# Tuning a nanobody against a bacterial addiction module toxin

The target is a bacterial addiction module toxin: MYQVKFTSAFKKSYKRIKKRGLEMALLDEVIEKLRLGQTLEEKYRDHELKGNFVGFRECHIKPDWLLIYLIEDDILTLTLADTGSHADLFKM

The starting nanobody, numbered sequentially along its chain: EVQLQASGGGLVQAGGSLRLSCAASGRTVSLRPMAWFRQAPGKEREFVTAISYDGDSTSYTDSVKGRFTISRDNAKNTVYLEMNSLKPEDTAVYYCATPKYVGDFDTVDESDYHYWGQGTQVTVSS

Every structure and every verdict on binding here comes from prediction, not measurement.

## 1. S30->R and Y101->N

The candidate carrying S30->R and Y101->N is predicted to bind far more tightly than the starting design. In CDR3, Y101 lies against target K18, M24, A25 and D28, whereas the smaller N101 touches Y14 and M24 and hydrogen-bonds to K18. In CDR1, S30 only grazes target R35, while R30 rests against it despite their shared charge.

Nearby, binder R27 gains a salt bridge to target E29 and binder L31 reaches target I31 and E32, although binder V102 loses target F6. CDR1 may be seating more closely, but neither swap can take sole credit. Both are kept, and this candidate becomes the reference, the design that later swaps build on and are compared with.

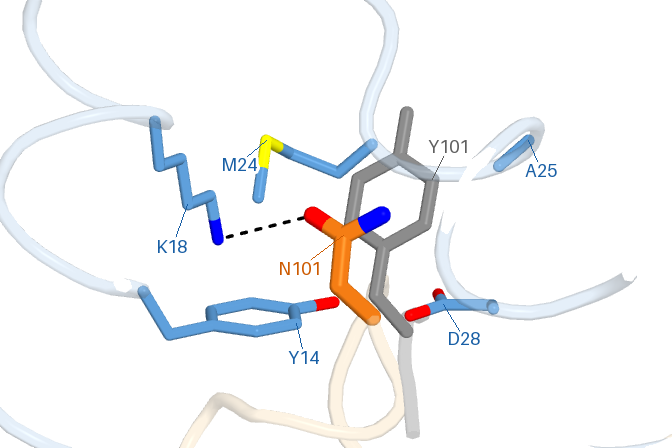
Y101->N, with the old side chain in gray, the new one in orange, and target Y14, K18, M24, A25 and D28 in blue. These views use one predicted model apiece and draw its polar contacts as dashes; the text follows the consensus of the predictions, so the two can differ.

## 2. D104->G and D106->E

For D104->G with D106->E, both in CDR3, the predicted outcome is a large loss of binding. In the reference, D104 forms a salt bridge with target K18, and D106 has no steady partner. Glycine cannot make that bridge, a plausible cause, but the swaps come together and the candidate has no reliable bound structure. Neither is kept.

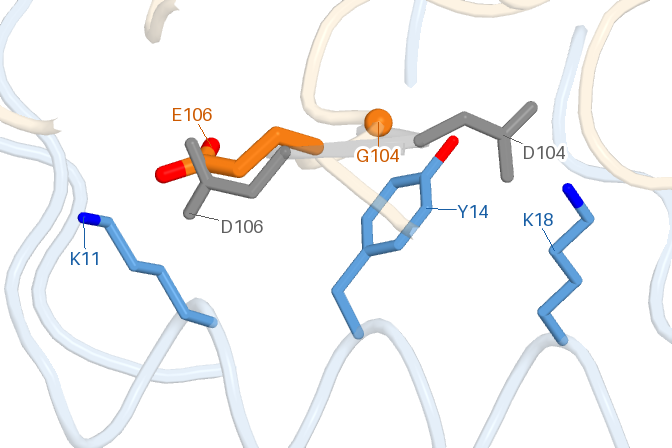
D104->G and D106->E, shown with target K11, Y14 and K18.

## 3. N101->H and F105->Y

With N101->H and F105->Y in CDR3, the modelled binder falls far short of the reference. The swaps alter two contact points at once: N101 meets target Y14, K18 and M24, and F105 lies on target F6 and K11. Where the new side chains sit is uncertain, so the blame cannot be divided. Both are dropped.

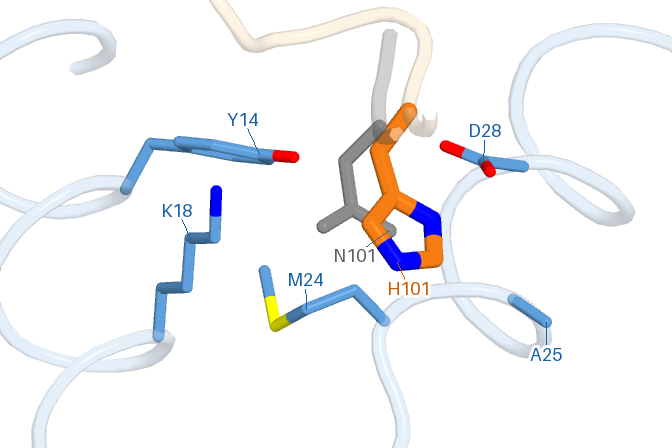
N101->H, shown with target Y14, K18, M24, A25 and D28.

## 4. G103->Y

If G103->Y is made, recognition of the target is expected to deteriorate sharply. This CDR3 glycine hydrogen-bonds through its backbone to target Y14, and the candidate has no dependable placement. A backbone lying so close may leave no room for a ring, or may need a bend that glycine makes easily. G103 stays.

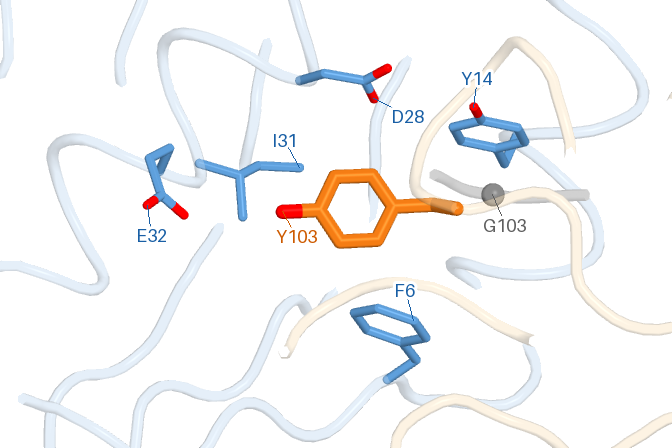
G103->Y among target F6, Y14, D28, I31 and E32.

## 5. F105->W

Here F105->W is examined, and predicted binding is enhanced. The CDR3 phenylalanine touches target F6 and K11. Tryptophan keeps both and adds F10 and Y14, so its larger ring system probably covers this aromatic patch more fully. This candidate becomes the reference.

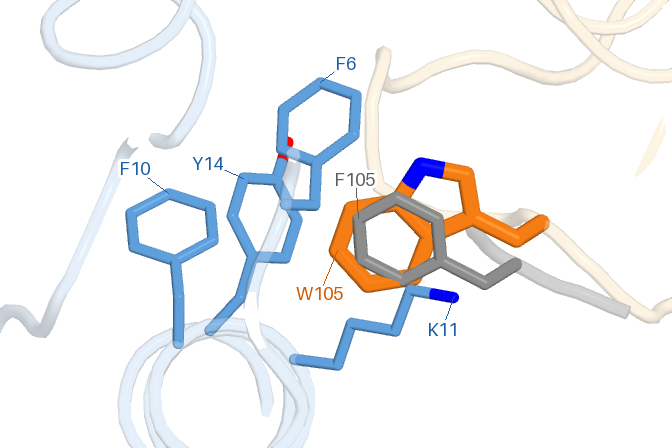
F105->W beside target F6, F10, K11 and Y14.

## 6. R27->N and N101->H

The candidate with R27->N and N101->H is predicted to bind far less tightly than the reference. In CDR1, the salt bridge from R27 to target E29 disappears, and N27 merely brushes target E32. H101 keeps target M24 but trades Y14 and K18 for A25 and a hydrogen bond to D28. Binder L31 also loses target I31 and E32.

Several contacts gained in the first candidate are thus undone, which may explain the loss. Histidine at 101 has now appeared in two poor candidates, though never alone. The reference stands.

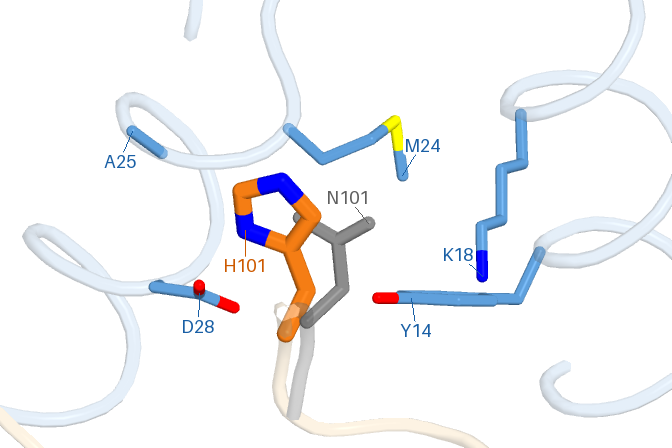
N101->H near target Y14, K18, M24, A25 and D28.

## 7. T28->D

The computed outcome of T28->D is a large drop in binding. Binder T28, in CDR1, rests against target E32. Aspartate puts a negative charge close to both that glutamate and the target's own D28, so repulsion probably contributes. The swap is discarded.

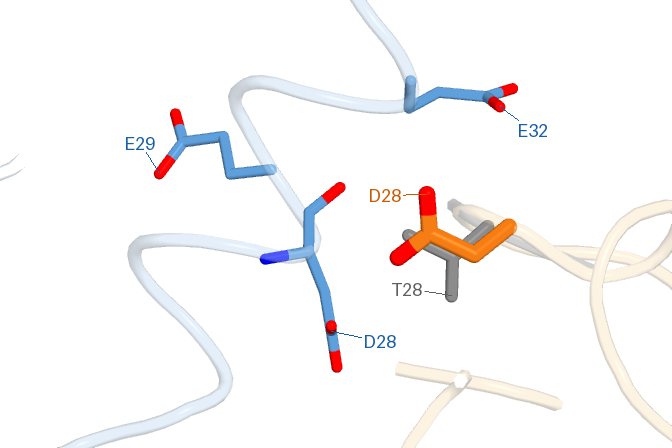
Binder T28->D beside target D28, E29 and E32.

## 8. T28->K

With T28->K in place, the binder is predicted to underperform the reference by a wide margin. Lysine might seem a natural partner for target E32, which threonine touches, yet no trustworthy bound arrangement emerges. Charge alone apparently does not govern this position, and T28 remains.

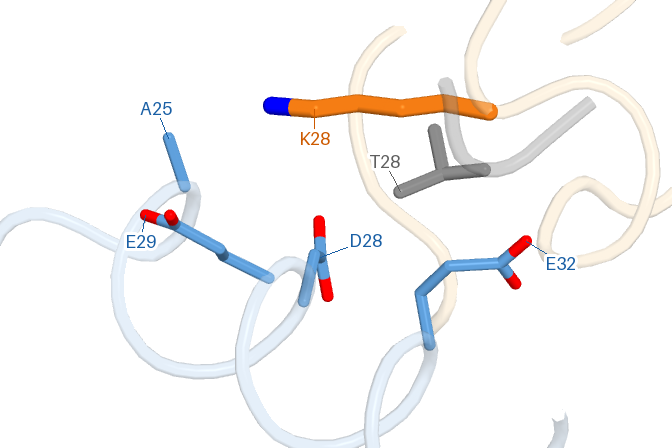
Binder T28->K with target A25, D28, E29 and E32.

## 9. T28->L

Should T28->L be made, predicted recognition worsens greatly. Leucine is uncharged, but it is bulkier than threonine and lacks the hydroxyl. It may fit poorly against target E32, although the candidate's position is too uncertain to show this. The reference is unchanged.

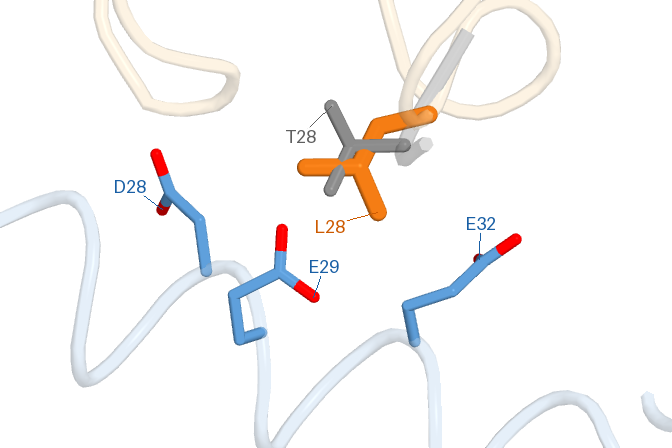
Binder T28->L near target D28, E29 and E32.

## 10. T28->N

This candidate tests T28->N, and computed binding is much diminished. Even a small, neutral, polar replacement leaves the complex poorly defined. Taken together, the swaps here suggest that threonine's compact, branched shape suits the spot beside target E32. T28 is retained.

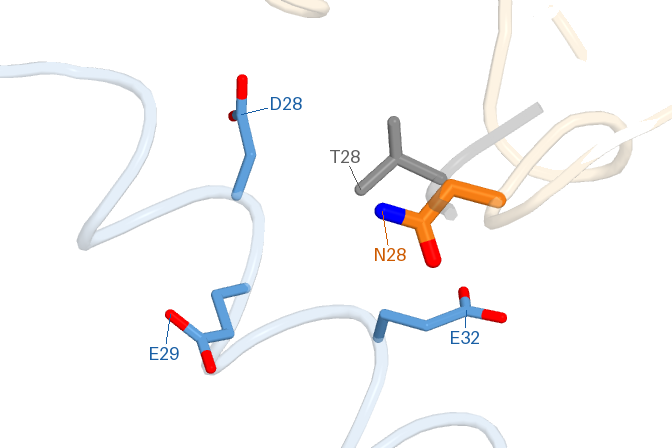
Binder T28->N alongside target D28, E29 and E32.

## 11. D106->L

The D106->L candidate is expected to bind much more weakly than the reference. Neither side chain makes steady contact with the target, so direct contacts do not explain the result.

Elsewhere, binder R30, G103 and W105 lose their contacts with target R35, Y14 and F10, respectively, while binder N101 and V102 gain hydrogen bonds to target D28 and Y14. The aspartate may help hold CDR3 in shape, and it stays.

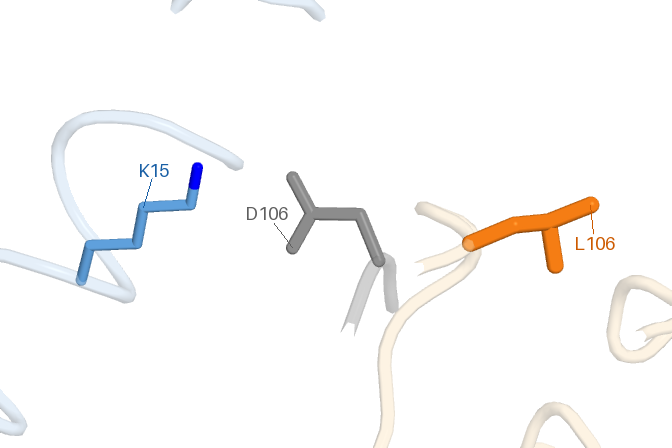
D106->L, shown with target K15.

## 12. Y53->H

For Y53->H, in CDR2, the predicted outcome is an improvement in binding. Both rings hydrogen-bond to the backbone of target V4 and lie against F6 on the same strand, but histidine gives up tyrosine's packing against V4. The contacts do not explain the gain, though a smaller ring might make the hydrogen bond with less strain. This candidate becomes the reference.

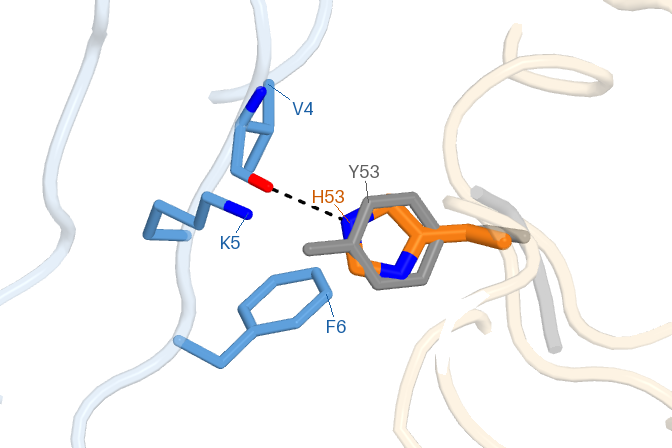
Y53->H beside target V4, K5 and F6.

## 13. R30->S and H53->Y

With R30->S and H53->Y restoring two starting residues, the modelled binder falls far behind the reference. S30 hydrogen-bonds to target R35 instead of lying against it, and Y53 regains its packing on target V4. Binder T28 shifts from target E32 to D28, and binder W105 picks up target K15.

Undoing the histidine should cost only what it gained, so the larger loss suggests that R30 matters too, perhaps by positioning CDR1. R30 and H53 both stay.

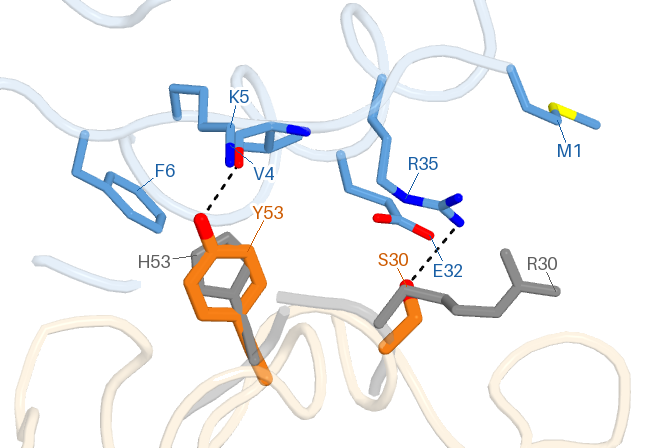
H53->Y and R30->S, with target M1, V4, K5, F6, E32 and R35.

## 14. H114->Y

If H114->Y is made, recognition is predicted to remain about the same. Neither residue at this CDR3 position touches the target consistently, which probably accounts for the indifference. The reference keeps H114.

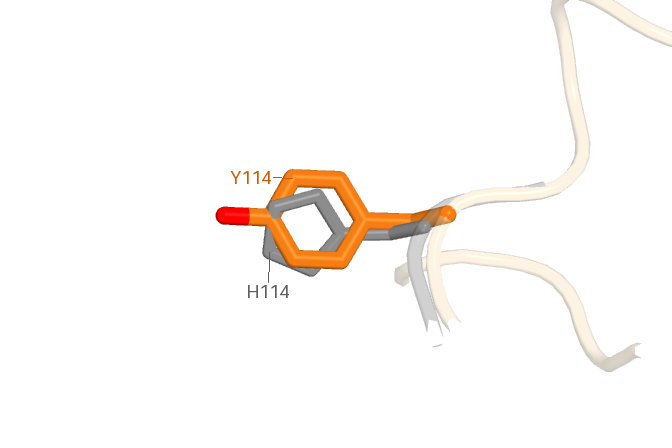
H114->Y, with no target residue close enough to be drawn.

## 15. D104->E

Here the swap is D104->E, and predicted binding is greatly reduced. Glutamate preserves the salt bridge to target K18 and also lies against that lysine, while binder N101 gains a hydrogen bond to target D28. These added contacts do not account for the loss, though the longer side chain may displace CDR3. D104 is retained.

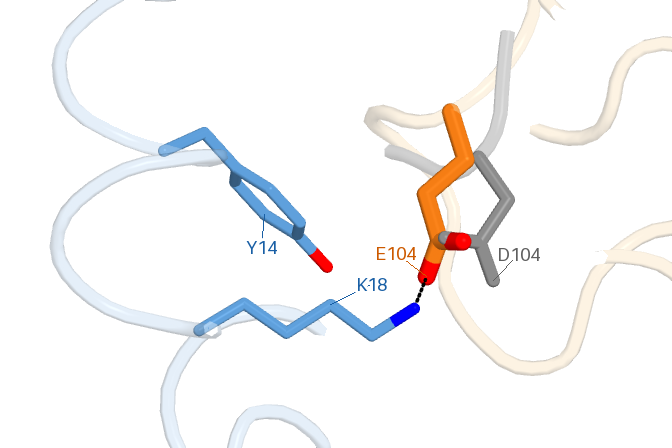
D104->E next to target Y14 and K18.

## 16. D54->K

The D54->K candidate is predicted to bind far less tightly than the reference. D54, in CDR2, only skims target V4 and K5, and the lysine version cannot be placed with confidence. Reversing the charge near target K5 may introduce repulsion. The swap is not kept.

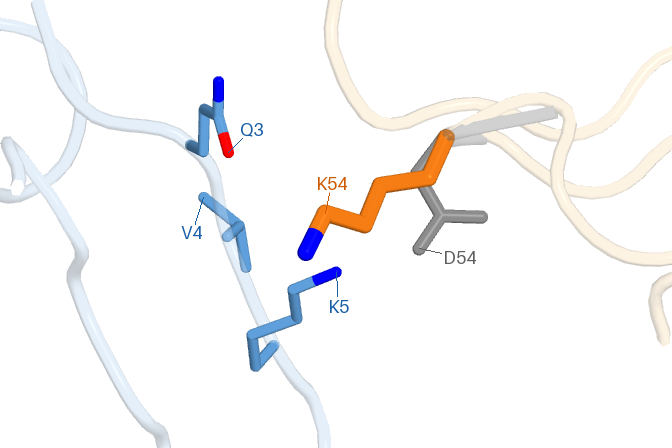
D54->K, laid onto the reference's pose, with target Q3, V4 and K5.

## The resulting design and what the target favors

The best design overall is candidate 12, which carries S30->R, Y53->H, Y101->N and F105->W. Its interface is modelled with confidence, and it is predicted to bind far better than the start.

Its sequence: EVQLQASGGGLVQAGGSLRLSCAASGRTVRLRPMAWFRQAPGKEREFVTAISHDGDSTSYTDSVKGRFTISRDNAKNTVYLEMNSLKPEDTAVYYCATPKNVGDWDTVDESDYHYWGQGTQVTVSS

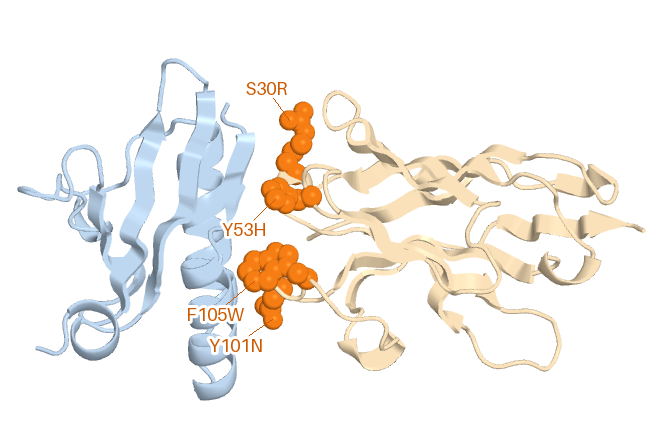
The whole final complex, with the target in pale blue, the binder in pale orange and side chains that differ from the start as orange spheres.

In CDR3, the predictions favor a large aromatic at 105, with tryptophan covering target F6, F10, K11 and Y14. Smaller residues lead up to it: N101 against target Y14 and M24, V102 against F6 and D28, and G103 bonded through its backbone to Y14. Aspartate is preferred at 104, opposite target K18, and at 106, which forms a salt bridge with target K15 in the final model.

In CDR1, they favor R27 paired with target E29, T28 against E32, R30 along R35, and the hydrophobic L31 among V4, I31, E32 and R35. In CDR2, they prefer histidine to tyrosine at 53 for the hydrogen bond to the target's V4 backbone.

The same predictions argue against a bulky ring at 103, a positive charge at 54, leucine at 106 and replacing T28. Even lengthening D104 to glutamate is disfavored, so a side chain's size and shape appear to matter to this target as well as its charge.